# Mutating a nanobody against a bacterial nucleotidyl transferase domain

The target is a bacterial polymerase nucleotidyl transferase domain-containing protein.

Target sequence: MYKLCRVDIEQSGKIYEQLRELANLLKSEHKVNKVYLYGSFARGDFNEGSDIDLIIVGEFQGKMPQRIKKIFDLTSLPVEPLVYTEAEFEQMKQRPFLKQVLATAKEL

Starting nanobody, numbered sequentially rather than by an antibody scheme: QVQLVESGGALVQPGGSLRLSCAASGFTIKGKGLRWYRQAPGKEREWVAGMIRKGGIISYEDSVKGRFTISRDDARNTVYLQMNSLKPEDTAVYYCNVGSLSGYWGQGTQVTVSS

In silico complex, binder last:
């Protein structure tokens, strides 16, 4: 049975707490340097159907699918993770996508 | 109202196939990430497959890679999980999740693989 949903301050605060906990876990146990929140959750205009947009930068092996798998193993929140090595991030942060994203992103 | 309804679960023999469906209503799945999870009795829920909206990158849990395929039909507002070469270890309730905040899960659909 689905509850009637309305956004309230306690529910949204819980989501941000869970995101900070995820960021802390990533940094402390998974060799992550930076976690950026962007999109609707960074702007504060998210809704029930929104994805949580994350940029994760750190030491990673393998291709993007394997890196994303690691994130999905750590959280059931509806995250949309893009996972870069530090080298990839430095190379790509001047490209239009990351440049636009980072202009309004919030570091966790 | 917003709903996710999983269906297609059944009892099948090892080596069999099933196609799970997840119909969304009250919102559109277009432009959102898609995920499948499963939960076996006495175990924690585990992620099975995911498709992020950025570039459509698809990831699978290692034990299902090569056997399961996640897909979407935006016109029908439905997510699919094609499951081939099913094993007893795949027995679980399967749940889909589409770009939803916490607490927004369907009822799940039971998959049982047994001879």
């Amino acid at each position: 049975m689905y509850k009637l949903c309305r956004v309230d301050i306690e529910q949204s605060g819980k989501i941000y707490e869970q995101l900070r906990e995820l960021a802390n876990l990533l940094k402390s146990e998974h060799k992550v340097n930076k976690v950026y929140l962007y999109g609707s959750f960074a702007r504060g205009d998210f809704n029930e159907g929104s994805d949580i947009d994350l940029i994760i930068v750190g030491e990673f092996q393998g291709k993007m699918p394997q890196r994303i798998k690691k994130i999905f193993d750590l959280t059931s929140l509806p995250v949309e993770p893009l996972v870069y090595t530090e080298a990839e991030f430095e190379q790509m942060k001047q490209r239009p996508f990351l440049k636009q994203v980072l202009a309004t992103a919030k570091e966790l | 109202q917003v709903q996710l309804v999983e269906s297609g679960g059944a009892l099948v023999q090892p080596g069999g196939s099933l196609r799970l469906s997840c119909a969304a209503s009250g919102f559109t799945i277009k432009g959102k990430g898609l995920r499948w999870y499963r939960q076996a009795p006495g175990k924690e829920r585990e992620w099975v497959a995911g498709m992020i909206r950025k570039g459509g990158i698809i990831s699978y849990e290692d034990s299902v890679k090569g056997r399961f395929t996640i897909s979407r039909d935006d016109a029908r507002n439905t997510v699919y999980l094609q499951m081939n070469s099913l094993k007893p270890e795949d027995t679980a309730v399967y749940y889909c999740n589409v770009g939803s905040l916490s607490g927004y899960w369907g009822q799940g659909t039971q998959v049982t693989v047994s001879s």

All structures and outcomes here come from computational prediction, with nothing measured in the laboratory.

## S100T

For this binder, S100T is predicted to be binding-neutral. Ser100 in CDR3 only grazes the target, whereas threonine, with its extra methyl group, packs against target Phe41, Ser50 and Pro78 and hydrogen-bonds to the Ser50 backbone. Binder Leu101 loses target Ile15, perhaps offsetting this. The starting design remains the reference, against which candidates are compared.

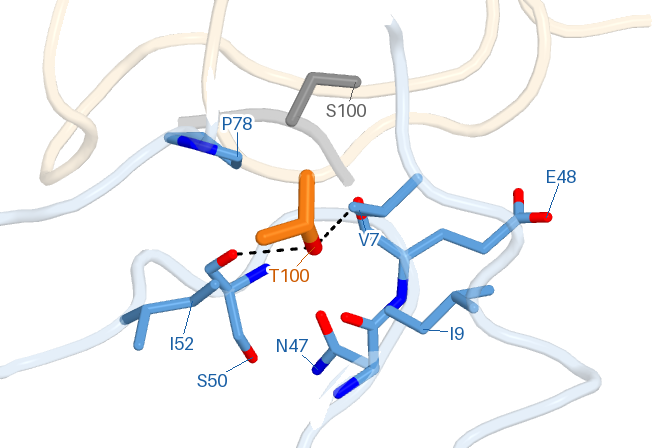
S100T near target Glu48, Ser50 and Pro78, with the old side chain gray, the new one orange and target residues blue. Only one of the repeated predictions is pictured each time, with dashes for its possible hydrogen bonds; the description keeps to bonds found in a majority of the models.

## I57L

The predicted result for I57L is a loss of binding relative to the reference. Ile57 in CDR2 rests on target Met64, Pro65 and Ile68, a hydrophobic helical patch. Leucine is similarly nonpolar but yields no reliable complex, suggesting that shape matters here.

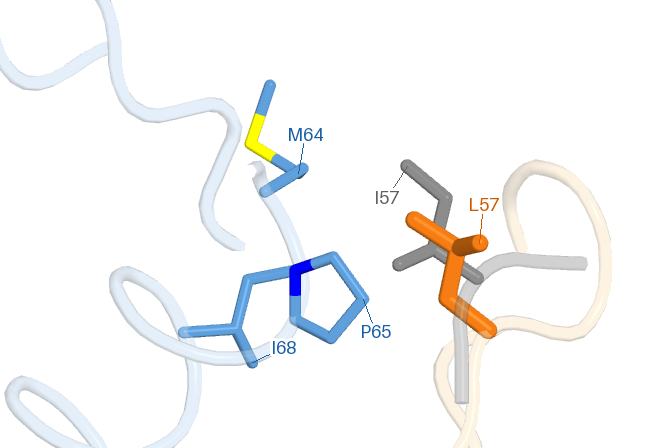
I57L beside target Met64, Pro65 and Ile68.

## I52F + S100R + L101I

I52F + S100R + L101I is computed to be neutral for binding. In a shifted pose, Phe52 in CDR2 keeps isoleucine's contacts with target Ile68, Phe72 and Glu80 and adds Pro81, while Arg100 reaches target Phe41, Ile52 and Pro78. Ile101, however, gives up leucine's packing around target Ile15, Phe41 and Phe46. Gains and losses may cancel.

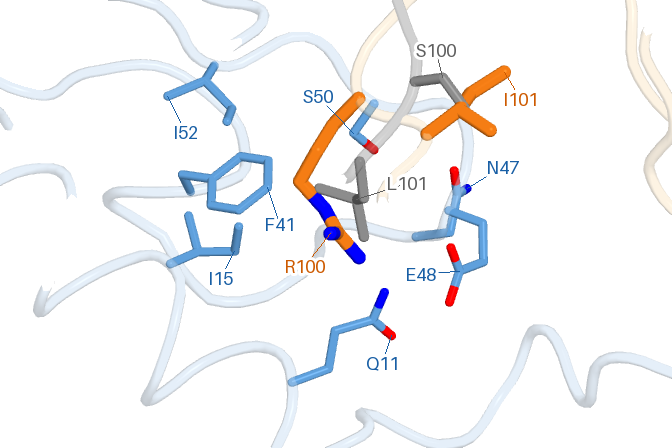
S100R and L101I near target Ile15, Phe41, Glu48 and Ser50.

## I57P + G99D + S102Y

Carrying I57P + G99D + S102Y, the nanobody is predicted to bind far more weakly than the reference. No dependable pose emerges. Proline could distort CDR2, and aspartate replaces a CDR3 glycine near the target's acidic Glu48 and Asp51. Ser102 had little contact to lose.

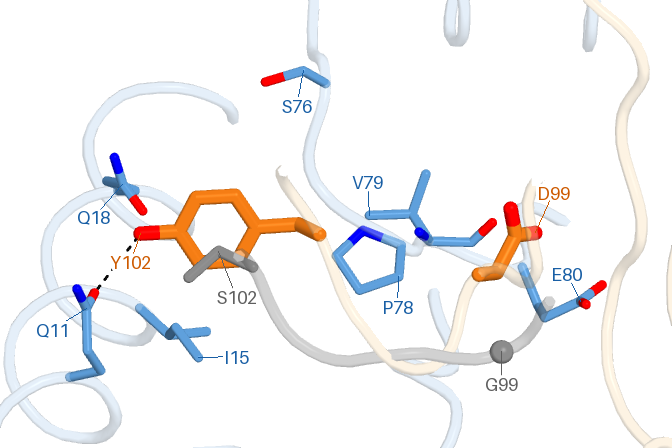
S102Y and G99D with target Gln11, Ile15, Pro78 and Glu80.

## R35L + I52L + L101Q

In the prediction, R35L + I52L + L101Q leaves the nanobody binding less tightly. Arg35 in CDR1 forms a salt bridge with target Asp51 and a hydrogen bond to the Val79 backbone, and leucine can do neither. Glutamine also brings a polar group to Leu101's largely hydrophobic site. With three mutations and no credible pose, the cause stays open.

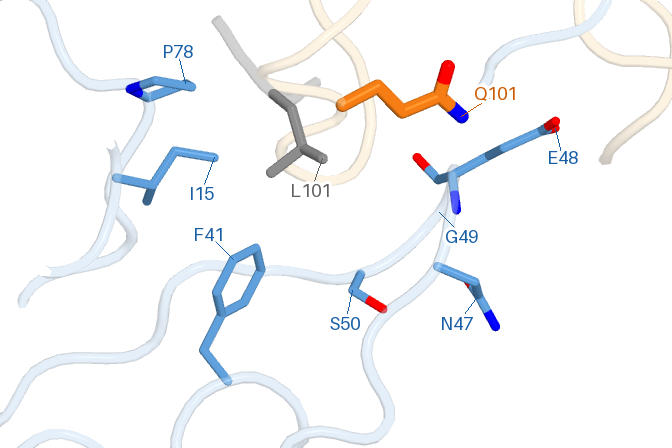
L101Q near target Ile15, Phe41 and Glu48.

## I52T

For this binder, I52T is expected to hinder binding. Threonine offers less nonpolar surface than isoleucine to target Ile68 and Phe72. That may matter in this background, although the complex is too uncertain to show it.

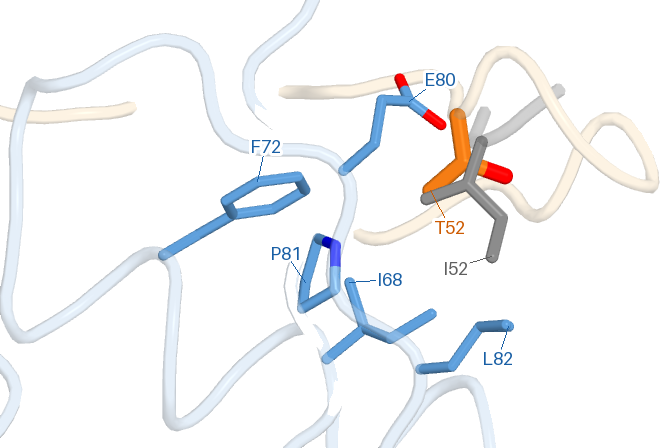
I52T beside target Ile68, Phe72 and Glu80.

## S59W + G99Q + S100R

The modelled result for S59W + G99Q + S100R is a large loss of binding, with no reliable placement. Tryptophan removes the hydroxyl through which Ser59 in CDR2 bonds to the target's Pro65 backbone, and all three mutations add bulk. Arg100 was tolerated earlier, so suspicion leans toward the other two.

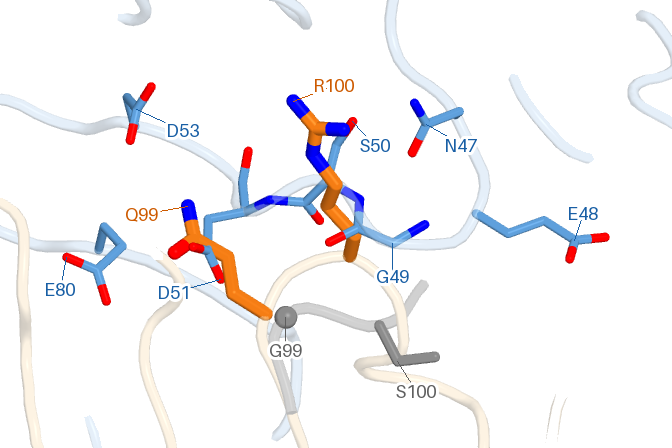
G99Q and S100R, laid onto the reference pose, near target Glu48, Ser50 and Asp51.

## I58M

I58M is predicted to be neutral for binding. Both isoleucine and methionine at this CDR2 position only brush target Pro65, so the side chain seems to contribute little. Binder Leu101 loses a backbone hydrogen bond to target Glu48 without evident cost.

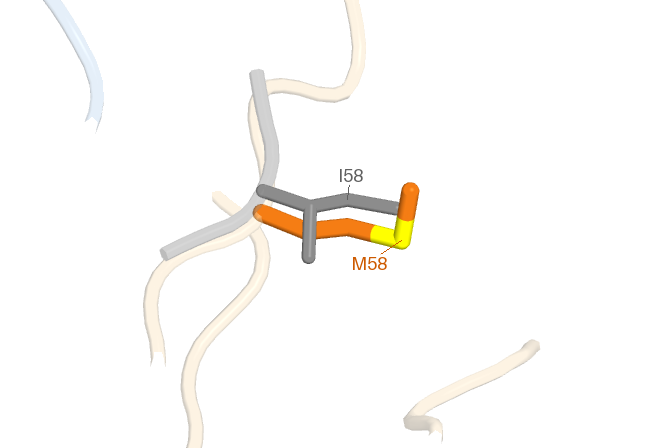
I58M, with no target residue close enough to draw.

## G31S + G99A + S100K

Carrying G31S + G99A + S100K, the nanobody is modelled as a weaker binder than the reference. The original residues, Gly31 in CDR1 and the CDR3 pair, all lie loosely against the target's loop from Glu48 to Asp51. No trustworthy pose results, and such slight contacts do not explain why.

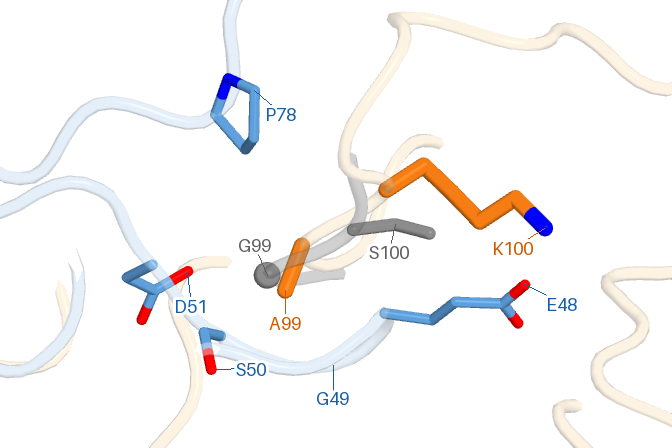
S100K and G99A near target Glu48, Asp51 and Pro78.

## G50A + I58M + N97L

By prediction, G50A + I58M + N97L leaves the nanobody binding about as tightly. Alanine's methyl group in CDR2 packs on target Phe72, which glycine scarcely reached, while Met58 and CDR3's Leu97 remain peripheral. Binder Trp47 gains a hydrogen bond to target Asp73, but binder Tyr37 loses target Ser76. The reference is still the starting design.

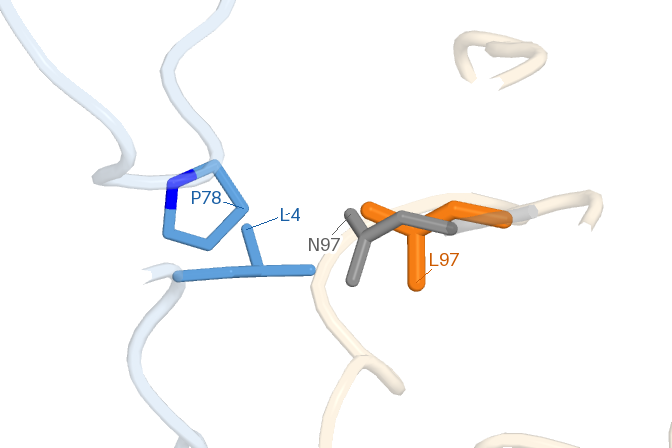
N97L with target Leu4 and Pro78.

## G99V

For this binder, G99V is predicted to help binding greatly. Valine packs against target Pro78, which glycine hardly touched. Binder Arg35 gives up its own Pro78 contact and gains a hydrogen bond to the target's Leu77 backbone, and binder Lys32 now bonds to the backbone of target Gly49.

A compact, branched hydrocarbon plausibly suits the proline ring and may steady CDR3. The earlier aspartate and glutamine are polar and alanine is smaller, though none was tested alone. This candidate becomes the reference.

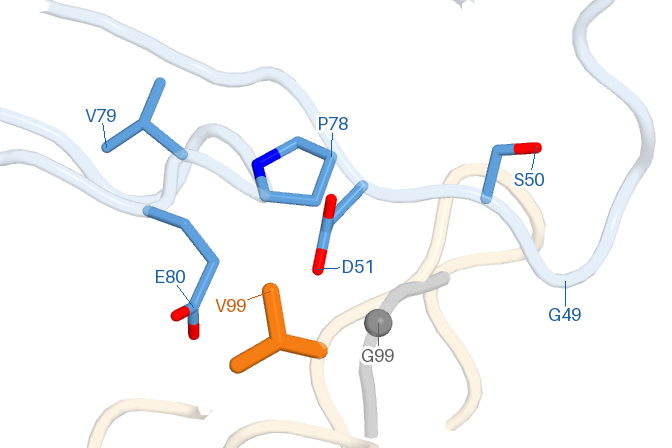
G99V near target Asp51, Pro78 and Val79.

## I52L + R53S + S102P

The computed result for I52L + R53S + S102P is a large loss of binding relative to the new reference. Leu52 retains isoleucine's partners. Ser53 in CDR2 bonds to target Glu80 but forfeits arginine's salt bridges with target Asp51 and Asp53. Pro102, lacking both an amide hydrogen and a hydroxyl, loses serine's hydrogen bonds to target Glu48. These polar losses are the likeliest causes.

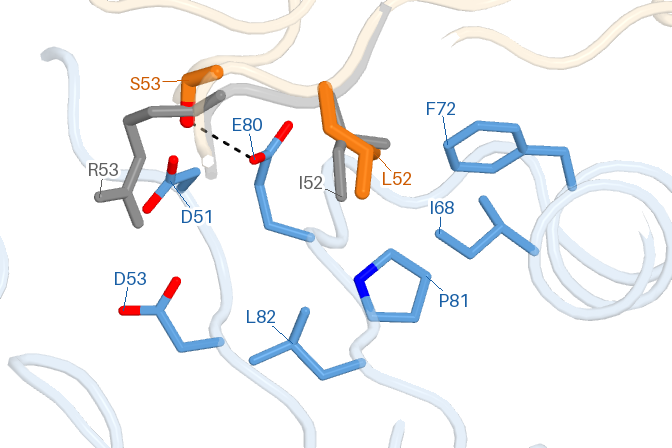
I52L and R53S with target Asp51, Asp53, Phe72 and Glu80.

## G33Q + S59R + S102T

G33Q + S59R + S102T is predicted to be unfavorable for binding. Gln33 in CDR1 adds a hydrogen bond to the target's Val79 backbone, and Thr102 still bonds to target Glu48. Arg59 trades serine's bond to target Pro65 for packing on Ile68. The pose shifts and binder Arg35 loses its bond to Val79, so the new contacts may come at the expense of the original fit.

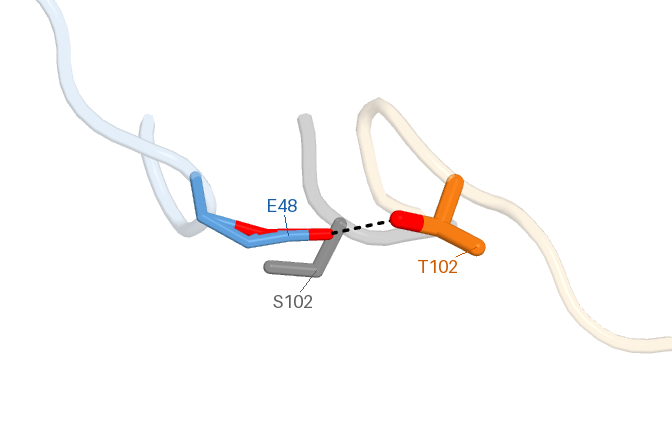
S102T beside target Glu48.

## I52T + I57Y + S100T

Carrying I52T + I57Y + S100T, the nanobody is predicted to be a stronger binder than the reference. Tyr57 presents a broad ring to the same target Met64, Pro65 and Ile68. Thr52 keeps target Ile68 and Phe72 but releases Glu80, and Thr100 rests on target Gly49 as serine did. Elsewhere, binder Asp62 gains a salt bridge with target Lys69, and binder Leu101 reaches target Val7.

In the starting design, I52T alone was unfavorable and S100T neutral. Tyr57 is therefore a tempting explanation, but it is never isolated, and Val99 has changed the background. All three mutations join G99V in the reference.

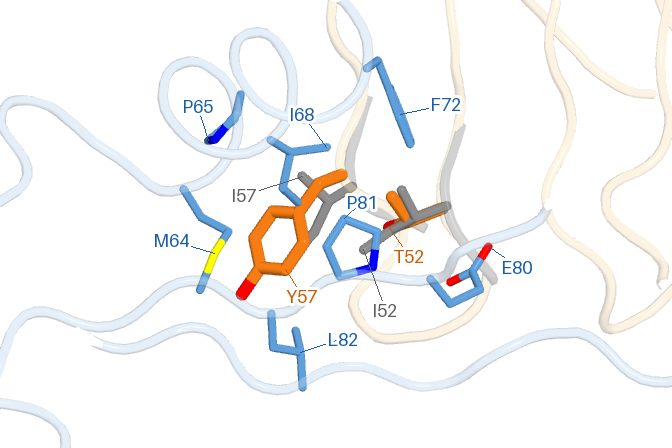
I57Y and I52T against target Met64, Pro65, Ile68 and Phe72.

## R53P + K54Q + Y104L

In the model, R53P + K54Q + Y104L leaves the nanobody binding far less tightly, with no convincing pose. CDR2 loses two positive charges, including Arg53 with its salt bridges to target Asp51 and Asp53. The mutations also replace Lys54, which lies on target Tyr38, and CDR3's Tyr104, which lies on target Leu4. Poorer charge matching is one plausible cause.

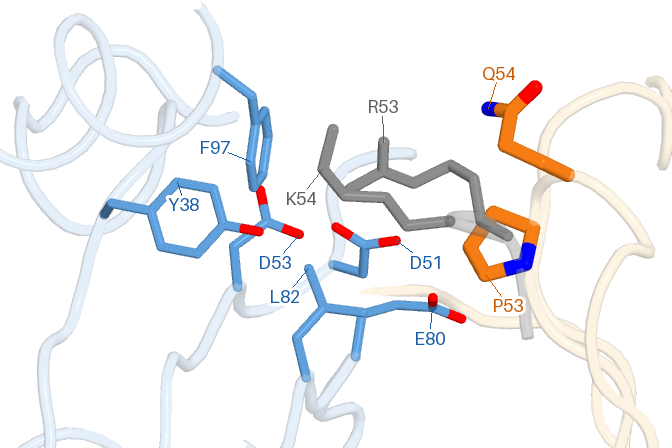
R53P and K54Q, laid onto the reference pose, near target Tyr38, Asp51, Asp53 and Glu80.

## V99Y

For this binder, V99Y is predicted to hinder binding severely. Tyrosine still packs on target Pro78, but binder Arg35 loses its bond to the target's Val79 backbone, and binder Val2 and Ser102 lose packing on target Leu4 and Glu48, respectively. The ring appears too large for a site that suits valine.

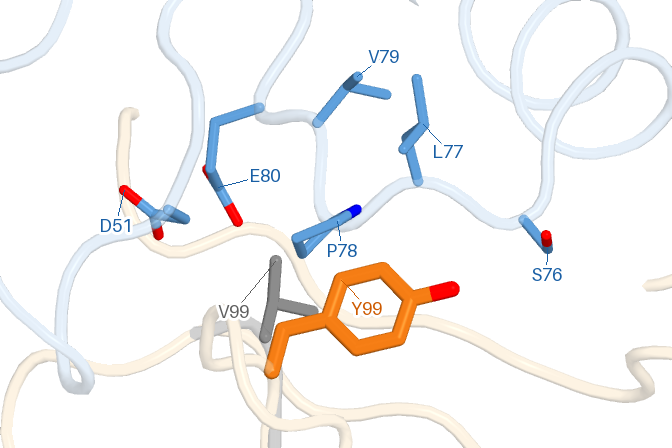
V99Y near target Asp51, Pro78 and Val79.

## R35G + I58L + L101I

The predicted result for R35G + I58L + L101I is a large loss of binding, without a reliable complex. Glycine removes the Arg35 side chain, which packs on target Phe72 and bonds to the Leu77 and Val79 backbones. Isoleucine may disturb Leu101's fit against target Val7, Phe41, Phe46 and Ile52. Position 58 is peripheral and L101I appeared in a neutral candidate, so R35G is the leading suspect.

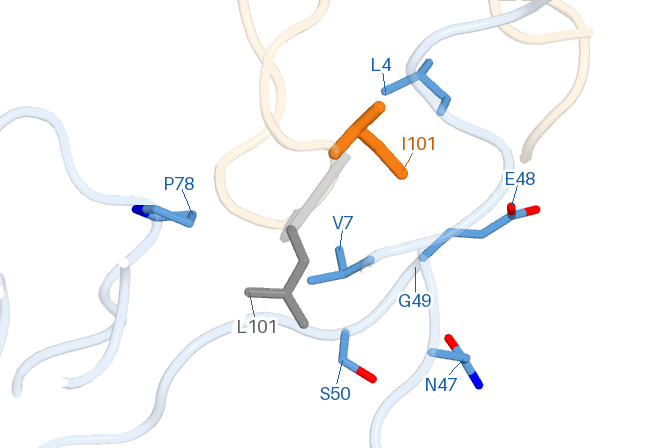
L101I, laid onto the reference pose, near target Val7, Glu48 and Ser50.

## R53K + T100Y + Y104W

R53K + T100Y + Y104W is computed to be strongly unfavorable for binding. Lysine keeps the charge but lacks arginine's broad guanidinium group for bridging target Asp51 and Asp53. The larger rings at 100 and 104 may crowd target Gly49 and Leu4. No dependable pose is available to separate these possibilities.

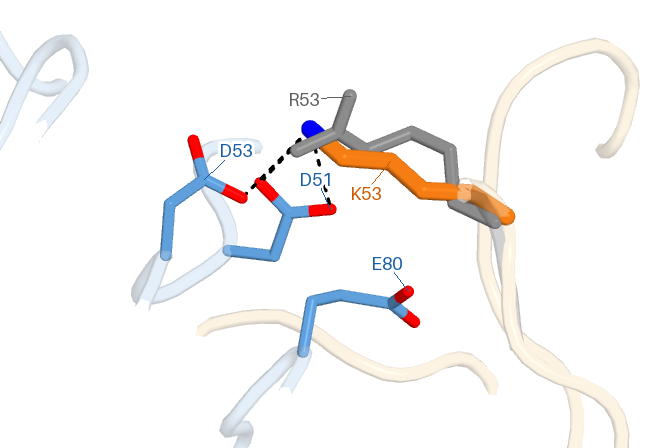
R53K near target Asp51, Asp53 and Glu80.

## The final design

The best design carries I52T + I57Y + G99V + S100T. Its interface is modelled with confidence, and it is predicted to bind far better than the starting nanobody.

Final sequence: QVQLVESGGALVQPGGSLRLSCAASGFTIKGKGLRWYRQAPGKEREWVAGMTRKGGYISYEDSVKGRFTISRDDARNTVYLQMNSLKPEDTAVYYCNVVTLSGYWGQGTQVTVSS

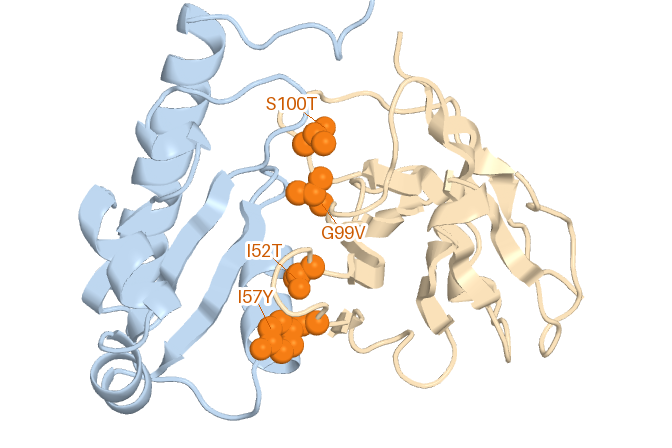
The final complex, with the target pale blue, the binder pale orange and side chains that differ from the start as orange spheres.

## What this target wants from a binder

The predictions favor a compact hydrophobic residue at binder position 99, against target Pro78. Valine is the only single mutation with a clear gain. On the target's helical patch from Met64 to Phe72, they favor Tyr57 and Thr52, as tested together with Thr100, alongside the original Trp47. Leu101 supplies further nonpolar packing around target Phe41 and Phe46.

They also favor keeping the polar anchors: Arg53 for target Asp51 and Asp53, Arg35 for the target's Leu77 and Val79 backbones, and small hydroxyl-bearing Ser59 and Ser102 for target Pro65 and Glu48. Binder Asp62 complements target Lys69. Support for these anchors comes from modelled contacts and combined mutations, so their individual worth is uncertain.

The predictions disfavor tyrosine at 99, leucine at 57 and, in the starting background, threonine alone at 52. Every candidate that replaces Arg35 or Arg53, or adds a proline to a binding loop, also fares worse. Position 58 appears to offer little, and extra contacts seem useful only when the surrounding ones stay in place.